The target was a MarR family transcriptional regulator from Prosthecochloris.

Target sequence: MTRYTIEKHVIYRFEEALDTGVVFHAHRKKAMMISVFTCMVLSLLDDTPLSPGEISYRTGIESSEVENIIEILVREHYVQACCRSDNHEN

Starting nanobody, numbered sequentially along the chain: EVQLVESGGGLVQAGGSLRLSCAASGSIFRINAMGWYRQAPGKQRVVVASIASRGTTDYSNSVKGRFTISRDNAKNTVYLQMNSLKPEDTAVYYCWLWDEDRRQYWGQGTQVTVSS

Backbone model:
């Protein structure tokens, strides 16, 4: 199973003034508004690399929705696959 | 300490409507978001909708256009208006709250059953 982790130089938080979450990549100078549920996903990945199934189990977000969230975060360079094989670092 | 109390569940025929309510009480200083999850028999709990403190909403694709989430900040209460109900909507619906300290709270659940 593929596990994911937050890329270096990425920060996220809920911004009360915007009523939404924001994820920011400090080196790419890019930001994206994110849902509360995406904030919850990122908070888990902040602790440890996880697969979409593990994230779904812990958050209660449906597996297909988690996969969509991860796909967007990977495409936009906020999250990356942490391991190619069973013996690699994150 | 936070307590969530859901109400409004029941039995309804396909095509019908129900309105769920969830009142939050206890030591609530600031709420980032409230929302609804549901769990169908034999399946995992899944997201339905969320509403942030100033009214920004988000919906799962399966309920968009049929369900509307709203809140009354003065009462710390969230509502879910469910229209055009389908048998697939049958589940226990759980109220959910995410506070400013990023702690999550869950209600006891209310059963919604949609007969064909």
């Amino acid at each position: 199973m593929t596990r994911y982790t937050i890329e270096k130089h990425v920060i996220y938080r809920f911004e009360e003034a915007l009523d939404t979450g924001v994820v920011f990549h400090a080196h790419r100078k890019k930001a994206m508004m994110i849902s509360v549920f995406t904030c919850m996903v990122l908070s888990l990945l902040d602790d440890t690399p996880l697969s979409p199934g593990e994230i779904s189990y812990r958050t209660g977000i449906e597996s297909s929705e988690v996969e969509n969230i991860i796909e967007i975060l990977v495409r936009e360079h906020y999250v990356q696959a942490c391991c190619r094989s069973d013996n690699h670092e994150n | 300490e936070v307590q969530l109390v859901e109400s409004g569940g029941g039995l309804v025929q396909a095509g019908g409507s129900l309105r769920l309510s969830c009142a939050a009480s206890g030591s609530i200083f600031r709420i980032n978001a409230m929302g609804w999850y549901r769990q169908a028999p034999g399946k995992q709990r899944v997201v339905v909708a969320s509403i942030a403190s100033r009214g920004t909403t988000d919906y799962s694709n399966s309920v968009k256009g049929r369900f509307t989430i709203s809140r009354d900040n003065a009462k710390n209460t969230v509502y879910l208006q469910m229209n055009s109900l389908k048998p697939e909507d049958t589940a226990v619906y759980y109220c959910w709250l995410w506070d400013e300290d990023r702690r999550q709270y869950w209600g006891q659940g209310t059963q919604v059953t949609v007969s064909s």

Every structure and outcome described here was computed, and none was measured in the lab.

The first candidate changed the binder's S to T at position 53 in CDR2 and R to Y at position 102 in CDR3. S53 had hydrogen-bonded to target D19 through both backbone and side chain, while R102 had only grazed target Y12. Carrying these mutations, the modelled complex appeared more stable than the starting one, and this became the working design. Y102 lay against target Y12 and S43 and hydrogen-bonded to the backbone of target F14, whereas T53 kept only the backbone bond. An aromatic ring plausibly suited this partly aromatic patch, though the mutations came together and neither could take sole credit.

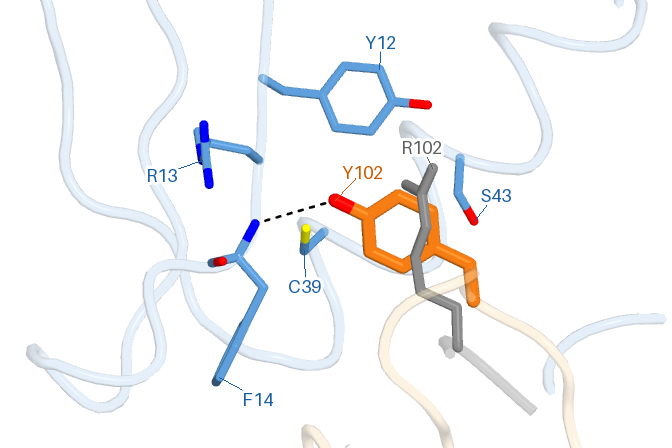
R to Y at position 102, with the old side chain in gray, the new one in orange and target residues, including Y12, F14 and S43, in blue. Throughout, dashed lines are the polar contacts of just the one model drawn; the text goes by what most predictions agree on, which may be fewer bonds.

Next came A to P at position 52, where a small CDR2 side chain had rested against target D19. On this prediction, the mutation would make binding far weaker, and it was dropped. The binder could not be placed reliably on the target. Proline restricts the backbone and removes its amide hydrogen, so it may have distorted the loop that held D19.

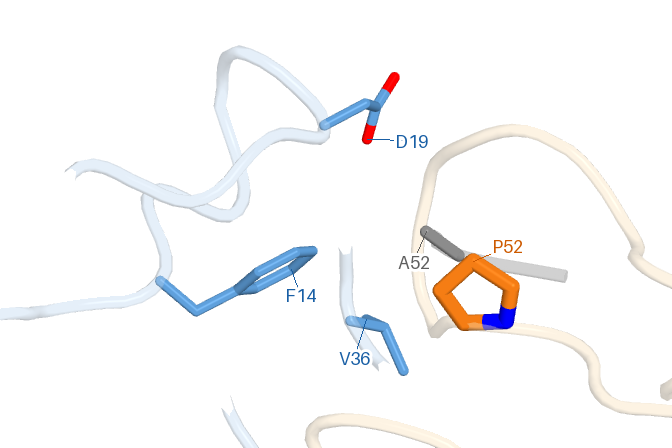
A to P at position 52, near target F14, D19 and V36.

In CDR1, A to T at position 33 replaced an alanine that sat against target V36. This variant was predicted to be a weaker binder than the working design. T33 made only glancing contact with target F14 and V36, suggesting that a branched, partly polar side chain fitted this greasy spot less well than a methyl group.

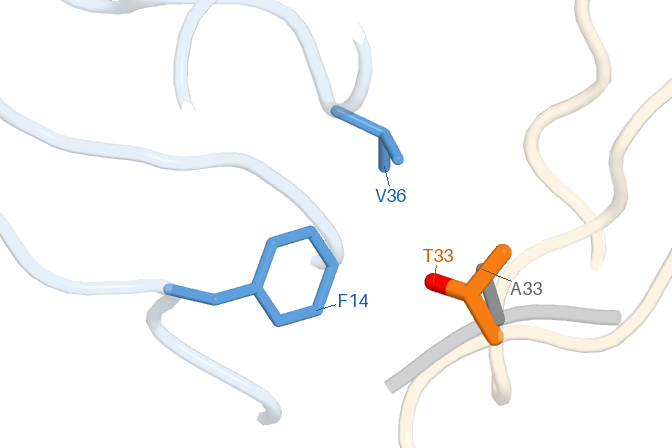
A to T at position 33, beside target F14 and V36.

Another candidate paired N to D at position 32 in CDR1 with T back to S at position 53. N32 had leaned on target F14, and the backbone of T53 had bonded to target D19. The pair likely disfavored complex formation and was set aside. S53 regained its side-chain bond to D19 and D32 still touched F14, but the binder's framework residue Y37 lost its hold on target T59. Placing a negative charge beside a nonpolar ring may have been costly, although that effect was not isolated.

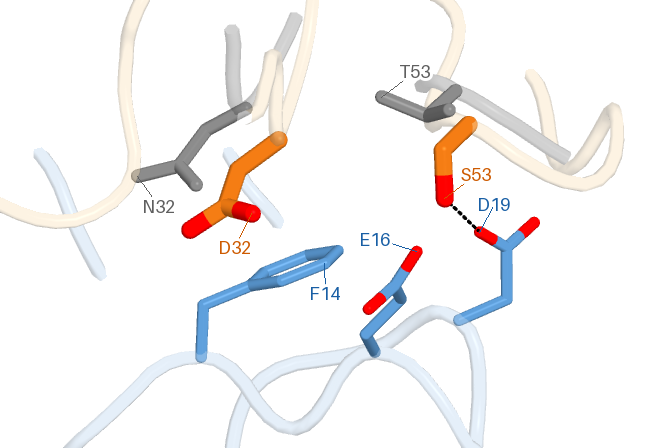
T to S at position 53 and N to D at position 32, with target F14, E16 and D19.

R to G at position 54 removed a CDR2 side chain that had lain along target A17 and D19 and hydrogen-bonded to the A17 backbone. The way I read the prediction, this was a loss for binding. G54 kept only its backbone bond to D19, and its neighbors T53 and T56 also gave up some contact with that residue. Glycine probably both removed an anchor and loosened the loop.

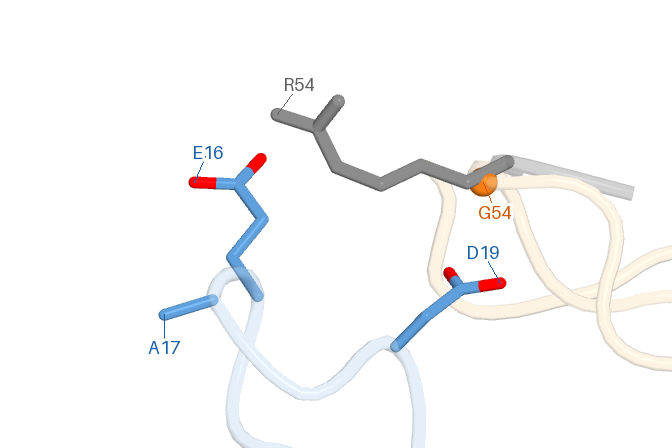
R to G at position 54, near target E16, A17 and D19.

N to D at position 32 was then combined with G to V at position 55 in CDR2. The asparagine had touched target F14, and the glycine backbone had bonded to target D19. With both mutations, the predicted complex looked less stable than that of the working design. Those contacts survived, but binder Y37 no longer sat against target T59, and binder W98 lost touch with F14. The new charge or a strained CDR2 turn could have been responsible.

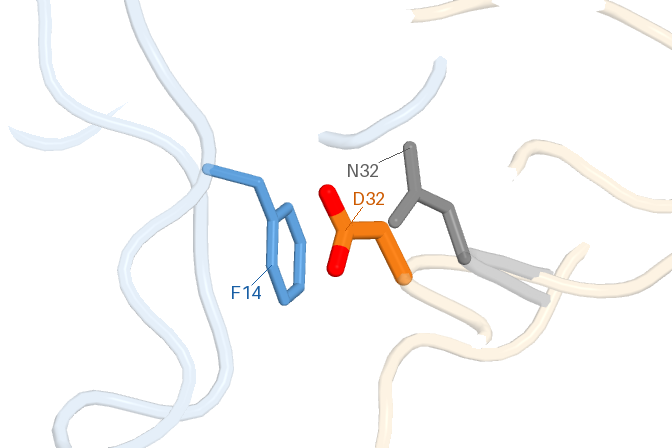
N to D at position 32, next to target F14.

In CDR3, W to F at position 98 altered a residue that spanned target F14, V36, C39 and M40. By this calculation, binding would be weaker, so the tryptophan stayed. F98 still covered the helical residues V36, C39 and M40 but no longer reached F14. The larger ring system of tryptophan seemed better able to bridge the target's helix and strand.

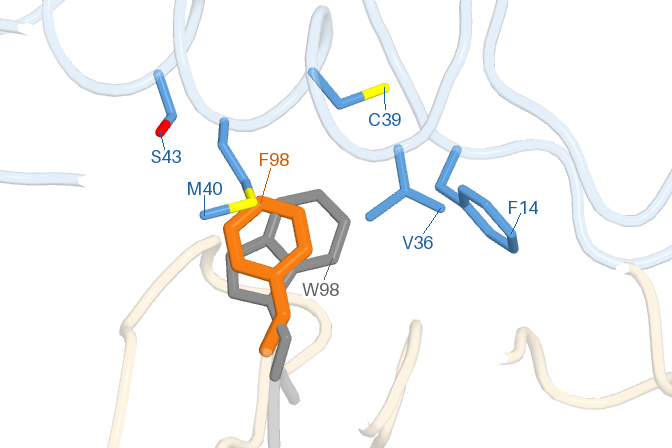
W to F at position 98, among target F14, V36, C39 and M40.

The next candidate carried N to I at position 32, which faced target F14, and T to H at position 53, whose backbone bonded to target D19. As a variant of the working design, it was expected to bind more weakly. Both contacts remained, and H53 also met target E16, but binder W98 again parted from F14. The bulkier residues may have nudged the loops out of position around that ring.

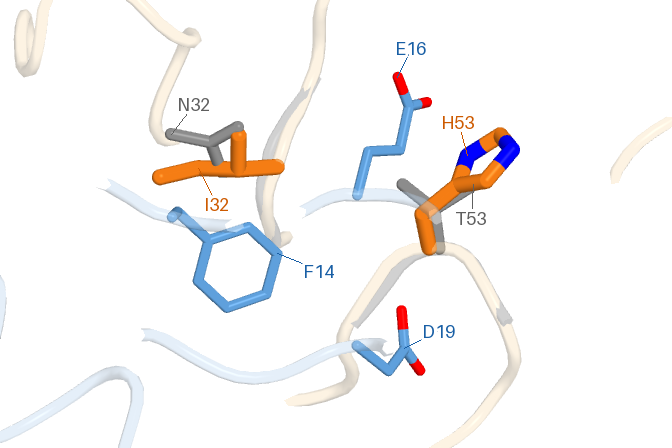
T to H at position 53 and N to I at position 32, with target F14, E16 and D19.

Q to L at position 104 changed a CDR3 residue that only brushed target M40 and R58. The prediction was that this likely favored complex formation, and it joined the working design. L104 touched the same residues just as lightly, while the binder's framework Q44 gained a hydrogen bond to target S56. Leucine may have been more comfortable near methionine, but the contacts did not clearly explain the gain.

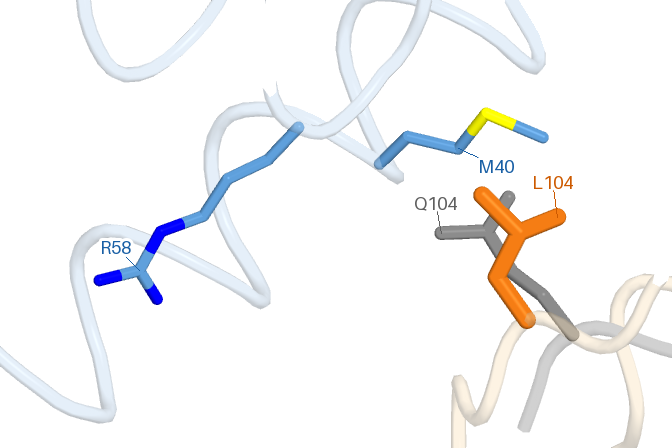
Q to L at position 104, near target M40 and R58.

A to P at position 52 was then tried with R to G at position 54. Both original residues had contacted target D19, and the arginine had also held target A17. I read the computed result as a large loss for binding. No dependable arrangement of the complex emerged, which was consistent with the harm each mutation had done alone.

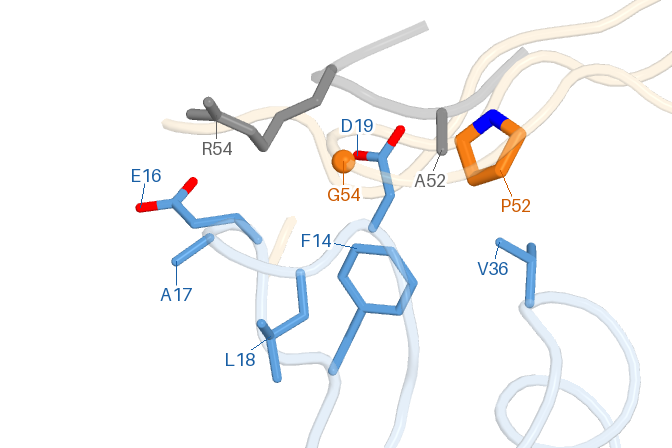
A to P at position 52 and R to G at position 54, laid onto the earlier design's pose, with target residues including A17, D19 and V36.

R to L at position 54 put a nonpolar side chain where arginine had met target A17 and D19. Carrying it, the modelled complex appeared far less stable than that of the working design. L54 still engaged D19 but left A17 unattended, and framework contacts with target S56 and T59 were lost too. Leucine's side chain cannot donate a hydrogen bond, so the position apparently called for arginine's reach and polar tip. A positive charge may also have suited the acidic surroundings of target E16 and D19.

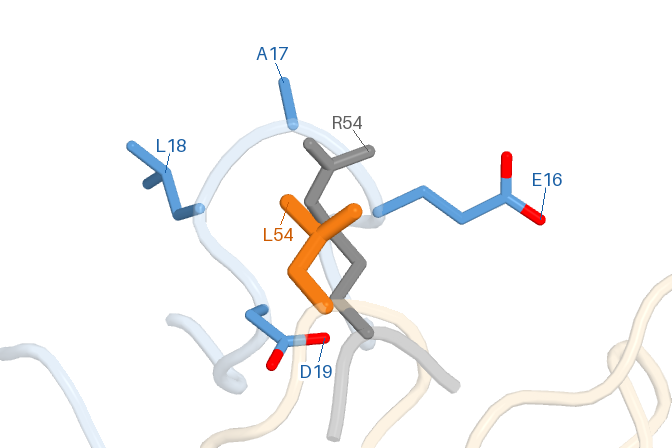
R to L at position 54, alongside target E16, A17, L18 and D19.

Another candidate joined A to P at position 52, next to target D19, with D to R at position 101, a CDR3 site with no consistent target contact. On this prediction, binding would be much weaker. The binder's placement was too uncertain to interpret. Proline was the likelier cause, given its effect alone, and little could be learned about R101.

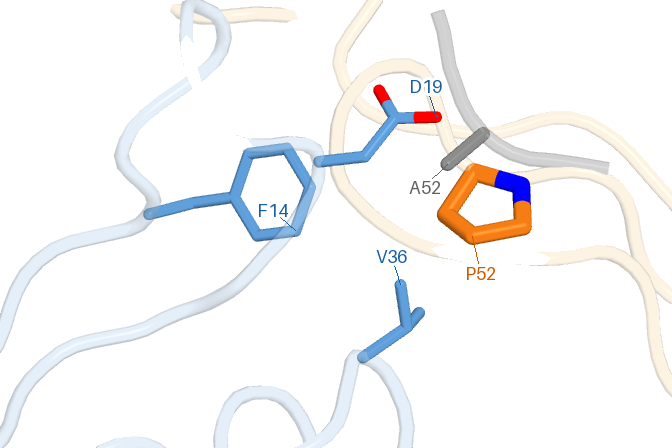
A to P at position 52, laid onto the earlier design's pose, with target F14, D19 and V36.

F to S at position 29 in CDR1 was also tested with A to P at position 52. F29 had made no lasting contact with the target, while A52 had adjoined target D19. The variant was predicted to be a far weaker binder than the working design. Here P52 lay against target F14 instead of D19, and S29 remained uninvolved. That shift fitted the idea that proline changed how CDR2 sat on the target.

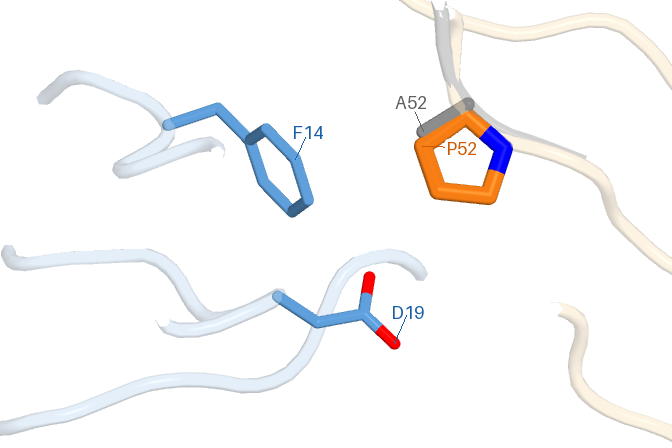
A to P at position 52, with the old binder laid onto the new pose near target F14 and D19.

Then A to P at position 52 came with D to S at position 58, also in CDR2. The alanine had touched target D19 and the aspartate target F37. Together, the mutations likely disfavored complex formation by a wide margin and were discarded. The model offered no trustworthy binding geometry, and any effect of serine was probably masked by the proline.

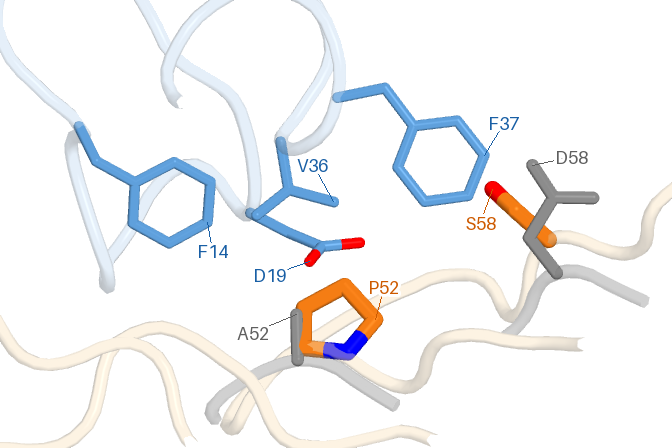
A to P at position 52 and D to S at position 58, with target F14, D19, V36 and F37.

R to G at position 54 returned on its own, now in the design containing L104, where arginine still held target A17 and D19. To my eye, the prediction showed a heavy loss for binding. G54 retained just the backbone bond to D19. Farther away, binder Y37 lost its hydrogen bond to target T59 and binder W98 slipped off target F14, hinting that the arginine helped seat the whole nanobody.

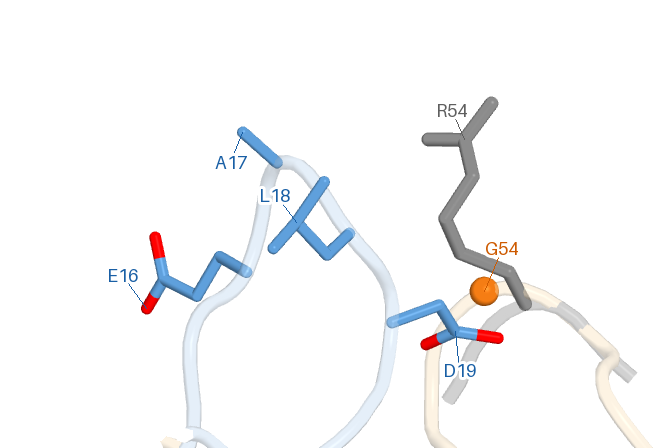
R to G at position 54, beside target E16, A17, L18 and D19.

A to L at position 52 was paired with D to H at position 58, replacing the residues that lay against target D19 and F37, respectively. With these mutations, the computed complex appeared more stable, and both entered the working design. L52 reached target V36 as well as D19, and H58 stayed on F37. Binder R54 and Y102 added contacts with target L18 and C39, respectively, although binder A33 and V47 gave up some of theirs. Leucine may have filled space without proline's backbone restriction, and histidine may have suited an aromatic neighbor better than aspartate, but neither was tested alone.

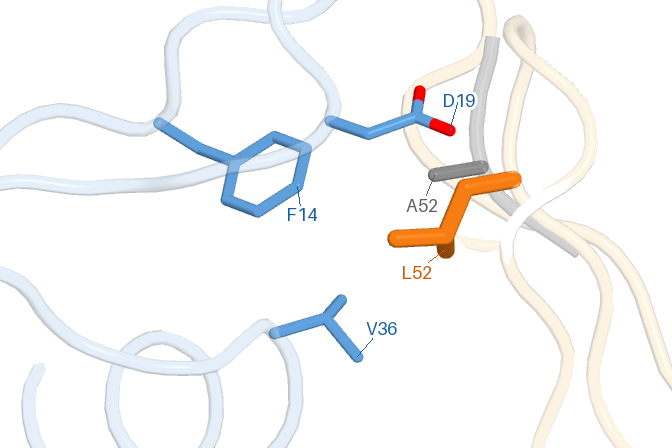
A to L at position 52, with target F14, D19 and V36.

That candidate was the best overall, with a confidently modelled interface and far better predicted binding than the start. It carried A to L at position 52, S to T at position 53, D to H at position 58, R to Y at position 102 and Q to L at position 104.

Final sequence: EVQLVESGGGLVQAGGSLRLSCAASGSIFRINAMGWYRQAPGKQRVVVASILTRGTTHYSNSVKGRFTISRDNAKNTVYLQMNSLKPEDTAVYYCWLWDEDYRLYWGQGTQVTVSS

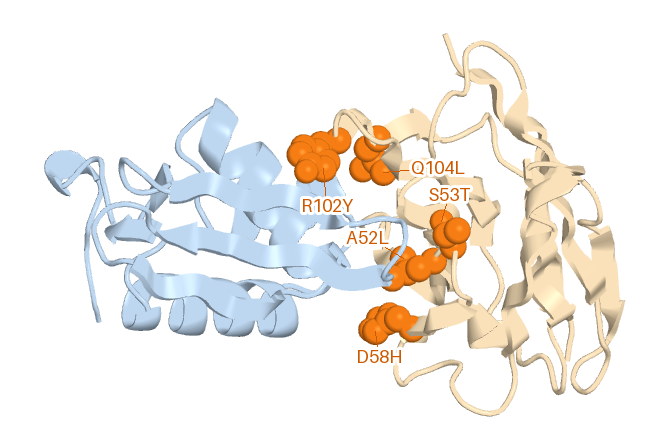
The whole final complex, with the target in pale blue, the binder in pale orange and the side chains that differ from the start as orange spheres.

Taken together, the predictions favored a binder that gripped target D19 with the backbone of positions 53 to 56, with arginine at 54 reaching the backbone of target A17. They favored large aromatics in CDR3: tryptophan at 98 to span target F14 and the helix from V36 to M40, and probably tyrosine at 102 beside target Y12. In the best model, binder W96 also covered target M40, while framework Y37, Q44, R45 and V47 held the target from S56 to G60. Leucine was preferred to glutamine at 104, and leucine at 52 with histidine at 58 was favored as a pair.

The predictions argued most strongly against proline at binder position 52 and against trading R54 for glycine or leucine. They also disfavored a smaller ring at 98 and threonine at 33. Replacing N32 fared poorly too, though only ever alongside another mutation, so keeping asparagine there was the cautious choice.